Side-chain edits at the interface of a nanobody and a DUF3055 protein

The target, a DUF3055 domain-containing protein from Jeotgalicoccus, has the sequence MKNLYLYDDEENSAVRFVGIAGDYGRYDLTVVHTTKFFGKTLVLNMQNNKFSIMGPDDLEEPGYVEFALDLNENQAAEVKDFLNQVLSPGWFSE

The starting binder is a nanobody with the sequence QVQLVETGGGLVQPGGSLRLSCTASGFTGPIYEVTWYRQAPGKQRELVAVILIIFNATNYTDSVRGRFTISRDNTKNMVYLQMNSLKPEDTAVYYCNVNRGKSWGQGTQVTVSS

The predicted pose of the binder on its target:
């Protein structure tokens, strides 16, 4: 009997598992760079199982990282410092 | 062009319920995320709820967690916000947004009488 897939996609992706020690807490993040989200990156907070699809513009939306990853303002600022380094697109693409 | 239509708002007493609907059209790519925002008079637009379509994963702002439920109809490209146990502080214009883009609908007014 055949399996019934509604979809079955596969890709090779860069995945980072990162532990960050900050002044306002520890952050255990999974970052998945993929073609599936139109230039945005999947970011998971492994401590609370919250995740979101983020691009650089989303880091600039007030309150978004706090909302998406369930962080307070101070914690989100520290996580944004890291995410700004990993979510930036290539600037010299033609 | 992207078109967003919010419906289901109205006047309701404290403790009451409403169900908002979001219909979207004119997208050329997949819809992977739907977000509800609200804006009360004189306040900034704030995030309320999100659904990540591919994962069927939801999140809520703390003030509505346990009272509001975001869900979708898999067959109609419709997303709902079920609002229970409504409070006067939930009074606002509610907007949906797709893939957190720059296009906005007119919103739907929710008024909870005090």
């Amino acid at each position: 009997m055949k399996n019934l897939y509604l979809y079955d996609d596969e890709e090779n992706s860069a995945v980072r598992f990162v532990g960050i020690a900050g002044d306002y807490g520890r952050y255990d993040l999974t970052v998945v760079h993929t073609t599936k989200f139109f230039g945005k990156t999947l970011v998971l907070n492994m401590q609370n199982n919250k995740f979101s699809i983020m691009g650089p513009d989303d880091l600039e939306e007030p309150g978004y990282v706090e909302f998406a990853l369930d962080l307070n303002e101070n914690q989100a600022a520290e996580v944004k410092d890291f995410l700004n380094q990993v979510l930036s697109p290539g600037w010299f693409s033609e | 062009q992207v078109q967003l239509v919010e419906t289901g708002g109205g006047l309701v007493q404290p403790g009451g319920s409403l169900r908002l609907s979001c219909t979207a059209s004119g997208f050329t790519g997949p819809i992977y995320e739907v977000t509800w925002y609200r804006q009360a008079p004189g306040k900034q637009r704030e995030l309320v709820a999100v659904i990540l379509i591919i994962f069927n994963a939801t999140n809520y702002t703390d003030s509505v967690r346990g009272r509001f439920t975001i869900s979708r109809d898999n067959t109609k490209n419709m997303v709902y916000l079920q609002m229970n146990s409504l409070k006067p502080e939930d009074t606002a214009v509610y907007y949906c947004n797709v893939n957190r883009g720059k296009s906005w609908g007119q919103g739907t007014q929710v008024t909870v009488s005090s």

The target site includes strand residues L42 and K50 to I53, helical residues D58, Y64, F67 and A68, and loop residues such as Y7, D9, K36, F37, F38, K40 and E61. Numbering runs sequentially along each chain and follows no antibody scheme. All structures and effects come from structure prediction and may not match real binding. Each mutant is compared with its parent, the best design up to that point. The first parent is the starting nanobody, which the model cannot place reliably on the target.

The first mutant, F55W in CDR2, is computed to be unfavorable. Tryptophan offers a larger aromatic surface than phenylalanine, but neither version has a dependable position on the target, so no contact can account for the difference.

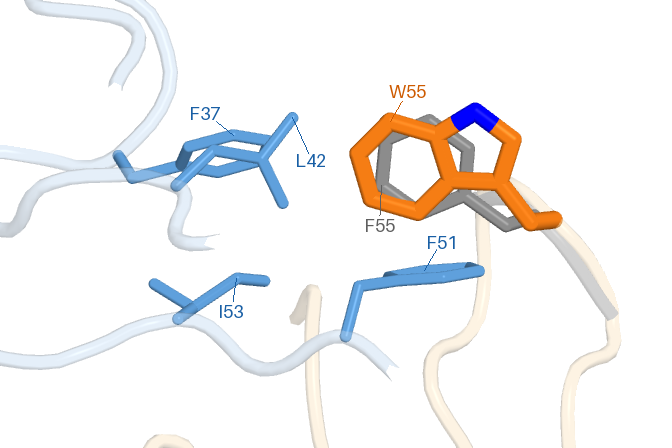
F55W beside target F37, L42, F51 and I53, with the old side chain in gray, the new one in orange and target residues in blue. Here and below, any dashes link polar atoms that lie close in one sampled model; a bond that most other predictions lack is treated as absent in the text.

L52P+I54F+R100K is also computed to be unfavorable. It puts a proline and an aromatic ring into CDR2 and shortens a basic side chain in CDR3. The placement remains uncertain, and the three effects cannot be separated.

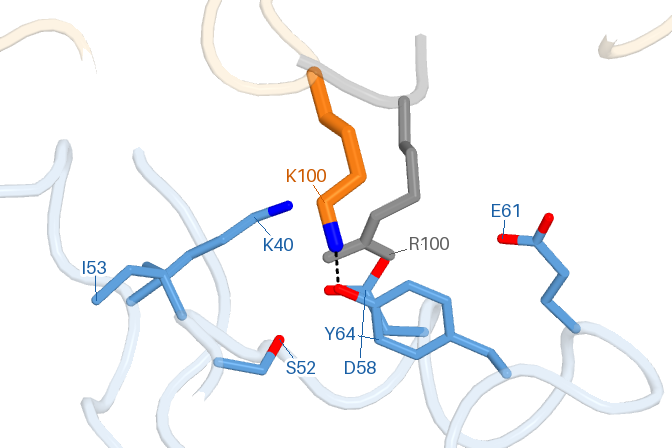
R100K with target K40, D58, E61 and Y64.

For N59F, the computed effect is unfavorable. A small polar amide in CDR2 becomes a hydrophobic ring, but again no reliable complex forms from which to read a cause. The starting sequence remains the parent.

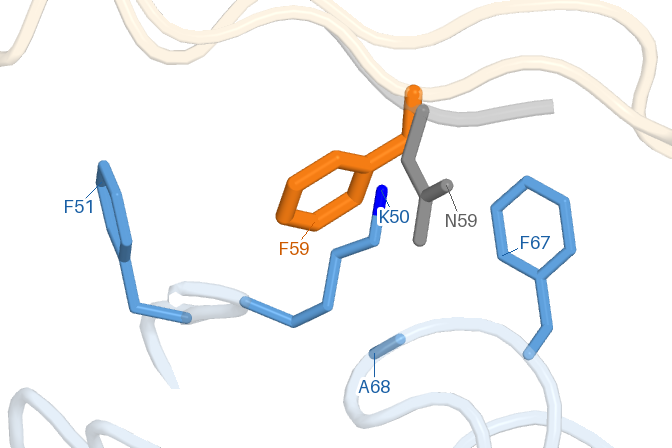
N59F with target K50, F51, F67 and A68.

L52F is computed to be strongly favorable. The nanobody now takes up a defined position, with the new CDR2 phenylalanine lying against target F51, S52 and I53. A flat, rigid ring probably covers this stretch of strand better than branched leucine does, giving the loop an anchor. This mutant becomes the parent.

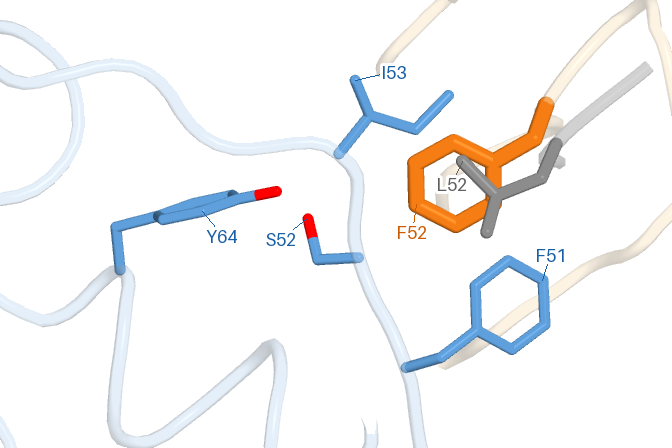
L52F with target F51, S52, I53 and Y64.

Made in this new parent, F55W is computed to be favorable. Tryptophan keeps the contacts that phenylalanine made with target F37 and F51, while binder Y32 in CDR1 gains packing against target F37 and I53. The larger ring may settle both loops onto this hydrophobic patch. The contrast with the first mutant suggests that the extra surface helps only once the nanobody is anchored. W55 is carried forward.

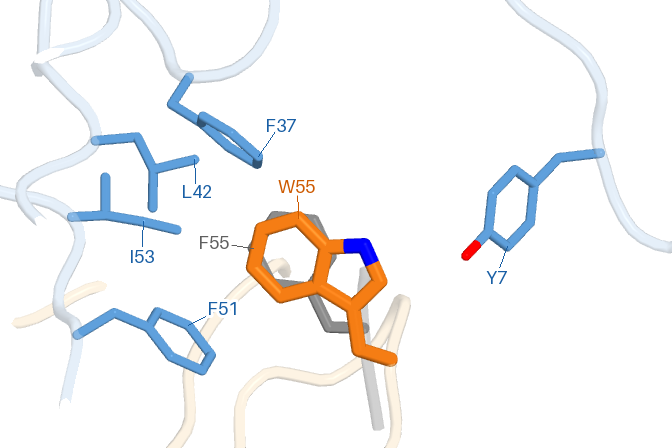
F55W with target Y7, F37, L42, F51 and I53.

The pair Y32L+I54Y has a favorable computed effect. In CDR1, leucine retains the packing on target F37 and F38 but gives up I53. In CDR2, isoleucine reached only target Y7, whereas tyrosine also lies against K36 and F37 and hydrogen-bonds to D9. Binder W55 extends its contacts to target L42 and I53 as well. Tyrosine seems suited to loops that mix aromatic and charged residues, although this mutant alone cannot apportion the credit. Both edits are kept.

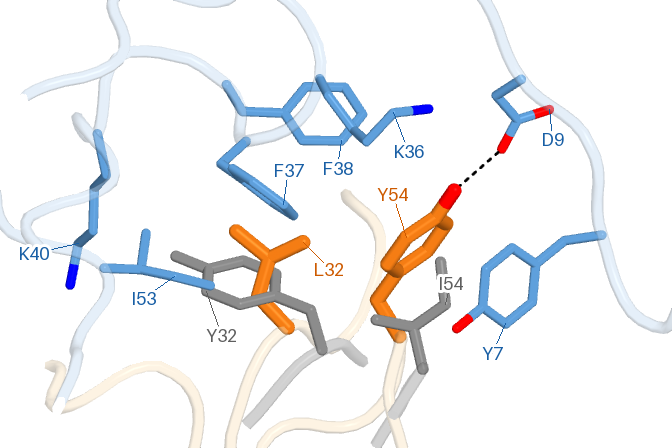
I54Y and Y32L with target Y7, D9, K36, F37, F38 and I53.

E33F is computed to be strongly unfavorable. In the parent, this CDR1 glutamate forms a salt bridge with target K40. Phenylalanine cannot pair with that charge, and the model no longer finds a reliable complex. The salt bridge probably helps to fix the orientation of the binder, though the ring may also be too bulky here.

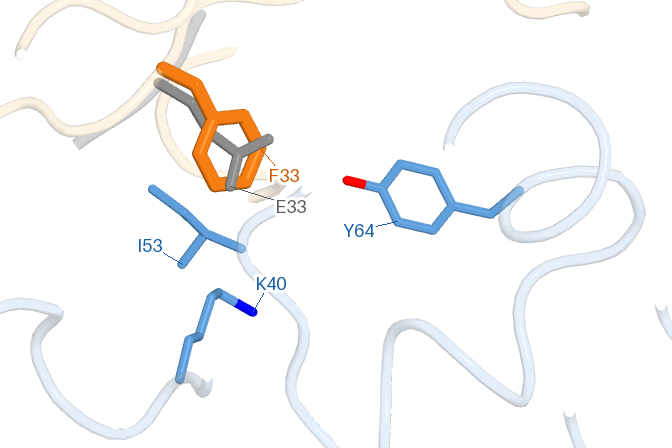
E33F with target K40, I53 and Y64.

With L32K+Y54L, the computed outcome is again very unfavorable. The defined placement is lost. Lysine brings a charge to a position that rested on target F37 and F38, and leucine lacks both the ring that met target Y7, K36 and F37 and the hydroxyl suited to D9. Either edit could be responsible.

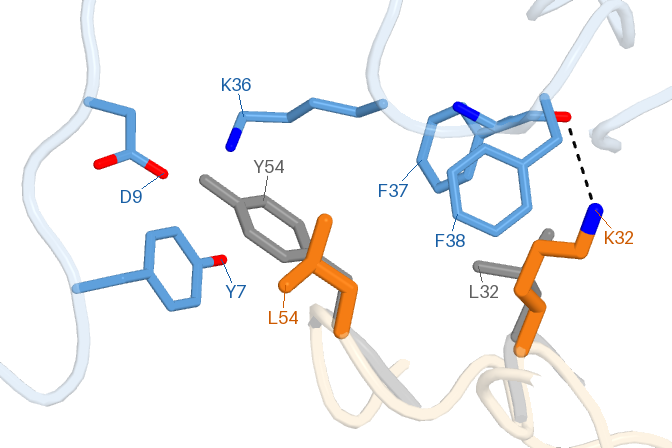
Y54L and L32K with target Y7, D9, K36, F37 and F38.

N59E is computed to be highly unfavorable. The parent's asparagine hydrogen-bonds to target K50 and to the backbone of target F67, whereas the mutant cannot be placed reliably. Glutamate might seem a good partner for the lysine, but it is longer and cannot donate a hydrogen bond to a backbone carbonyl. The position may call for a short, neutral amide.

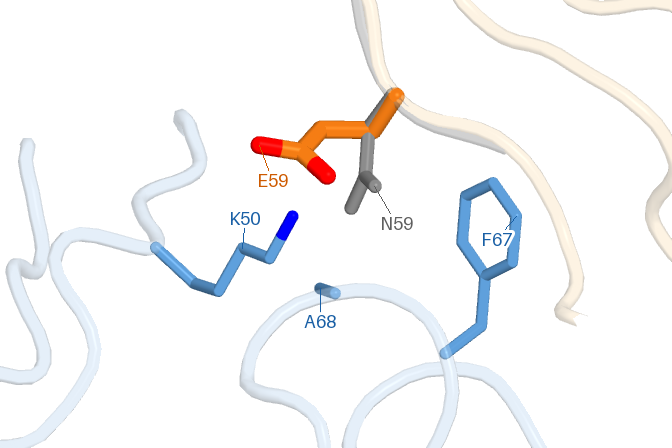
N59E, laid onto the parent's pose, with target K50, F67 and A68.

The triple mutant V34I+V50I+G101S is computed to be favorable. Valine at CDR2 position 50 touched target F67, and the slightly longer isoleucine reaches target Y64 too. Positions 34 in CDR1 and 101 in CDR3 make no lasting target contact before or after. Elsewhere, binder L32 gains contact with target I53, binder R100 loses a hydrogen bond to target Y64, and binder E33 comes near the like charge of target D58. Fuller packing on the helix is a plausible explanation, but no edit is isolated. All three pass into the new parent.

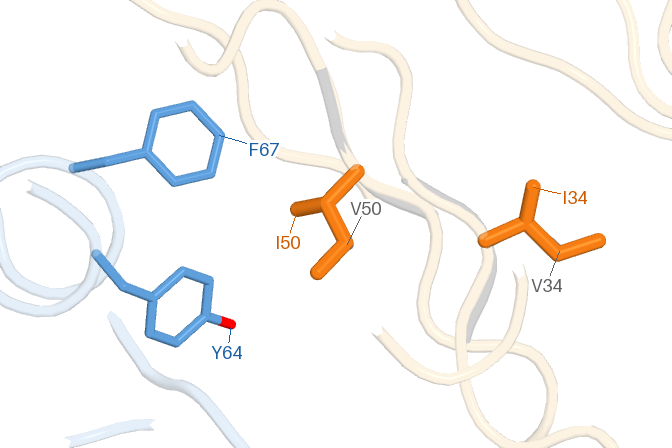
V50I and V34I with target Y64 and F67.

Y54G carries a large computed penalty and is strongly unfavorable. Removing the side chain eliminates the packing on target K36 and F37 and the hydrogen bond to D9, leaving only a glancing contact with Y7. Glycine may also loosen CDR2. As a single edit, it indicates that the parent relies heavily on this tyrosine.

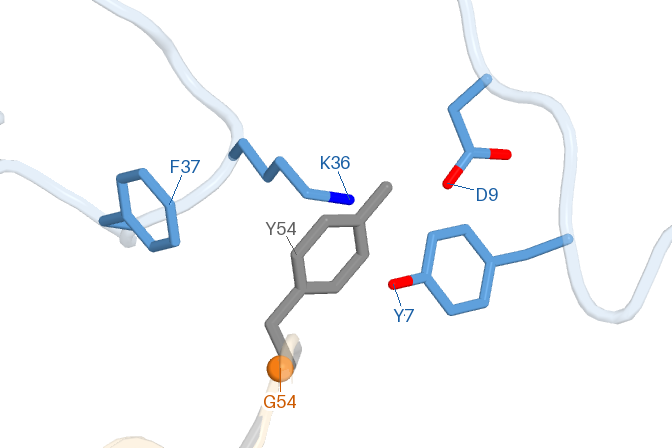
Y54G with target Y7, D9, K36 and F37.

The computed effect of F52I is unfavorable. Isoleucine only grazes target F51, S52 and I53, against which the ring lay closely. Binder I50 also loses target Y64 and binder W55 loses target I53, although binder N59 gains packing on target F67. Hydrophobicity alone appears insufficient at position 52, where the ring may also help to seat its neighbors.

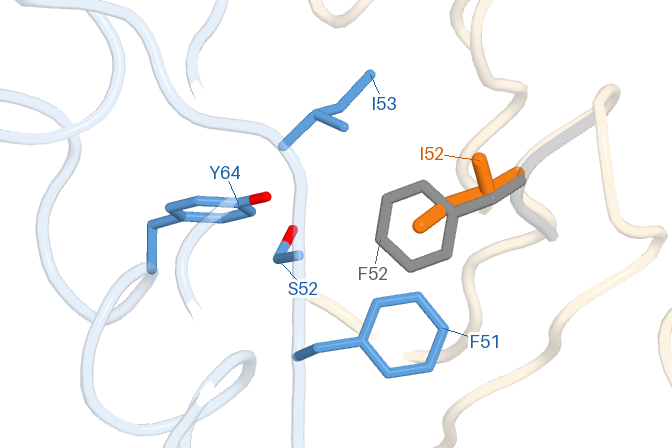
F52I with target F51, S52, I53 and Y64.

F52W+Y54F+N59H is computed to be very unfavorable. The binder shifts on the target. Tryptophan hydrogen-bonds to target S52 and packs on Y64, F67 and A68, away from the former strand packing. Phenylalanine at 54 leaves the target loops, including D9, for F51. Histidine rests on target G63 and F67 without the backbone hydrogen bond that asparagine made. New contacts from binder P30 and L32 evidently do not make up for these changes and the broken salt bridge between binder E33 and target K40. Tryptophan may be too large for the original fit, but the three edits are confounded.

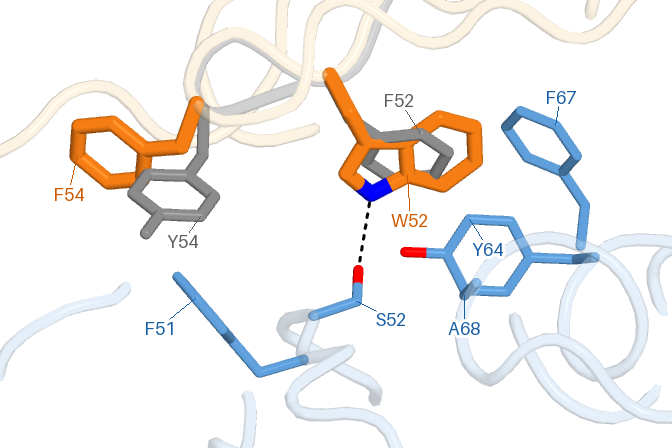
F52W and Y54F with target F51, S52, Y64, F67 and A68, the old binder laid onto the new pose.

I50F+N59Q likewise gives a strongly unfavorable computed result. Phenylalanine keeps target F67 but loses Y64. Glutamine, one methylene longer than asparagine, loses the hydrogen bond to the target F67 backbone and only brushes the residues around it. Binder A57 also parts from target F51. Both edits add bulk beside the helix, where space may be limited, and their shares of the penalty are unknown.

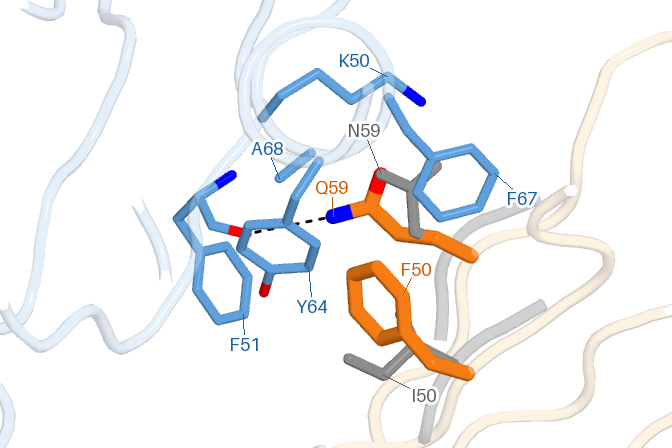
N59Q and I50F with target K50, F51, Y64, F67 and A68.

For F52V+Y54F, the computed effect is severely unfavorable. No dependable complex remains. Valine is probably too small to cover target F51, S52 and I53, in line with the isoleucine result, while phenylalanine at 54 keeps a ring but has no hydroxyl for target D9. The cost of losing that hydroxyl alone cannot be read from this pair.

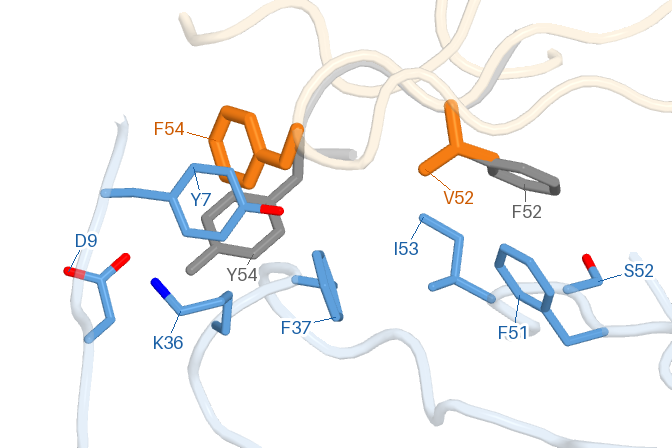
Y54F and F52V, laid onto the parent's pose, with target Y7, D9, K36, F37, F51, S52 and I53.

A57H in CDR2 is computed to be strongly unfavorable. Alanine packed only on target F51, whereas histidine adds packing on K50 and a hydrogen bond to the F51 backbone. Binder T58 and N59 also gain contacts, with target K50 and, for N59, D70. However, binder F52 loses target F51, and binder Y54 loses its hydrogen bond to target D9. The larger side chain seems to displace the loop, creating new contacts at the expense of more valuable ones.

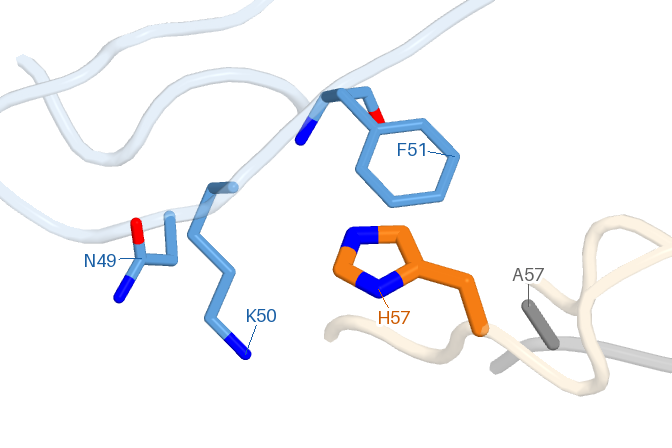
A57H with target N49, K50 and F51.

The reversion Y54I is computed to be highly unfavorable. Isoleucine keeps only target Y7, giving up K36, F37 and the hydrogen bond to D9. Binder L32 trades target I53 for F92, and binder W55 loses target L42. Earlier parents tolerated isoleucine here, but in this background the tyrosine appears to support the neighboring packing as well as its own.

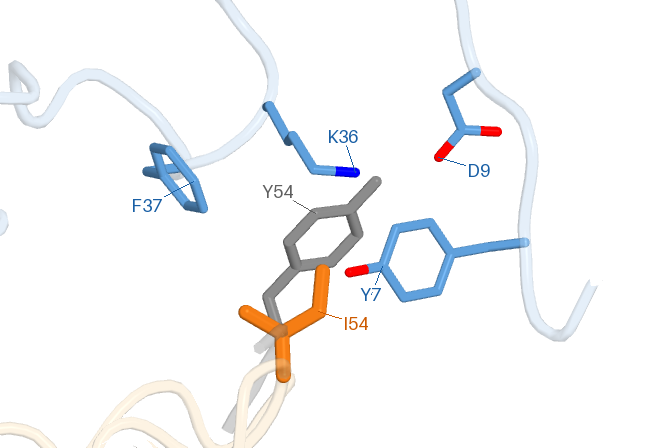
Y54I with target Y7, D9, K36 and F37.

The best design overall is therefore the tenth mutant, which carries Y32L+V34I+V50I+L52F+I54Y+F55W+G101S relative to the start. It is computed to be far more favorable than the starting nanobody, and its interface is predicted with confidence. Its sequence is QVQLVETGGGLVQPGGSLRLSCTASGFTGPILEITWYRQAPGKQRELVAIIFIYWNATNYTDSVRGRFTISRDNTKNMVYLQMNSLKPEDTAVYYCNVNRSKSWGQGTQVTVSS

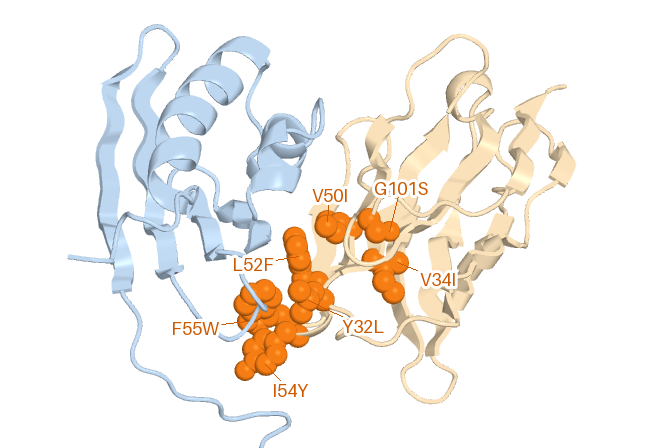
The final complex, with the target in pale blue, the binder in pale orange and side chains that differ from the start as orange spheres.

For this target, the predictions favor an interface built around aromatic residues in CDR2. These are phenylalanine at 52 on the target strand from F51 to I53, tyrosine at 54 among target Y7, D9, K36 and F37, and, once the binder is anchored, tryptophan at 55 on target F37, L42, F51 and I53. Around them, the preferred design has leucine at 32 against target F37, F38 and I53, and isoleucine at 50 with framework L47 against target Y64 and F67. Its polar contacts include binder E33 with target K40, binder N59 with the backbone of target F67, and binder R100 with target D58 and E61, though the arginine is never tested alone.

The predictions disfavor aliphatic replacements for the rings at 52 and 54, glycine at 54, a ring in place of the acid at 33, and larger side chains at 57 and 59. Lysine at 32, phenylalanine at 50 and tryptophan at 52 are suspect, but appear only in combinations. Added contacts are not expected to help when they displace the central aromatic packing or its accompanying polar bonds.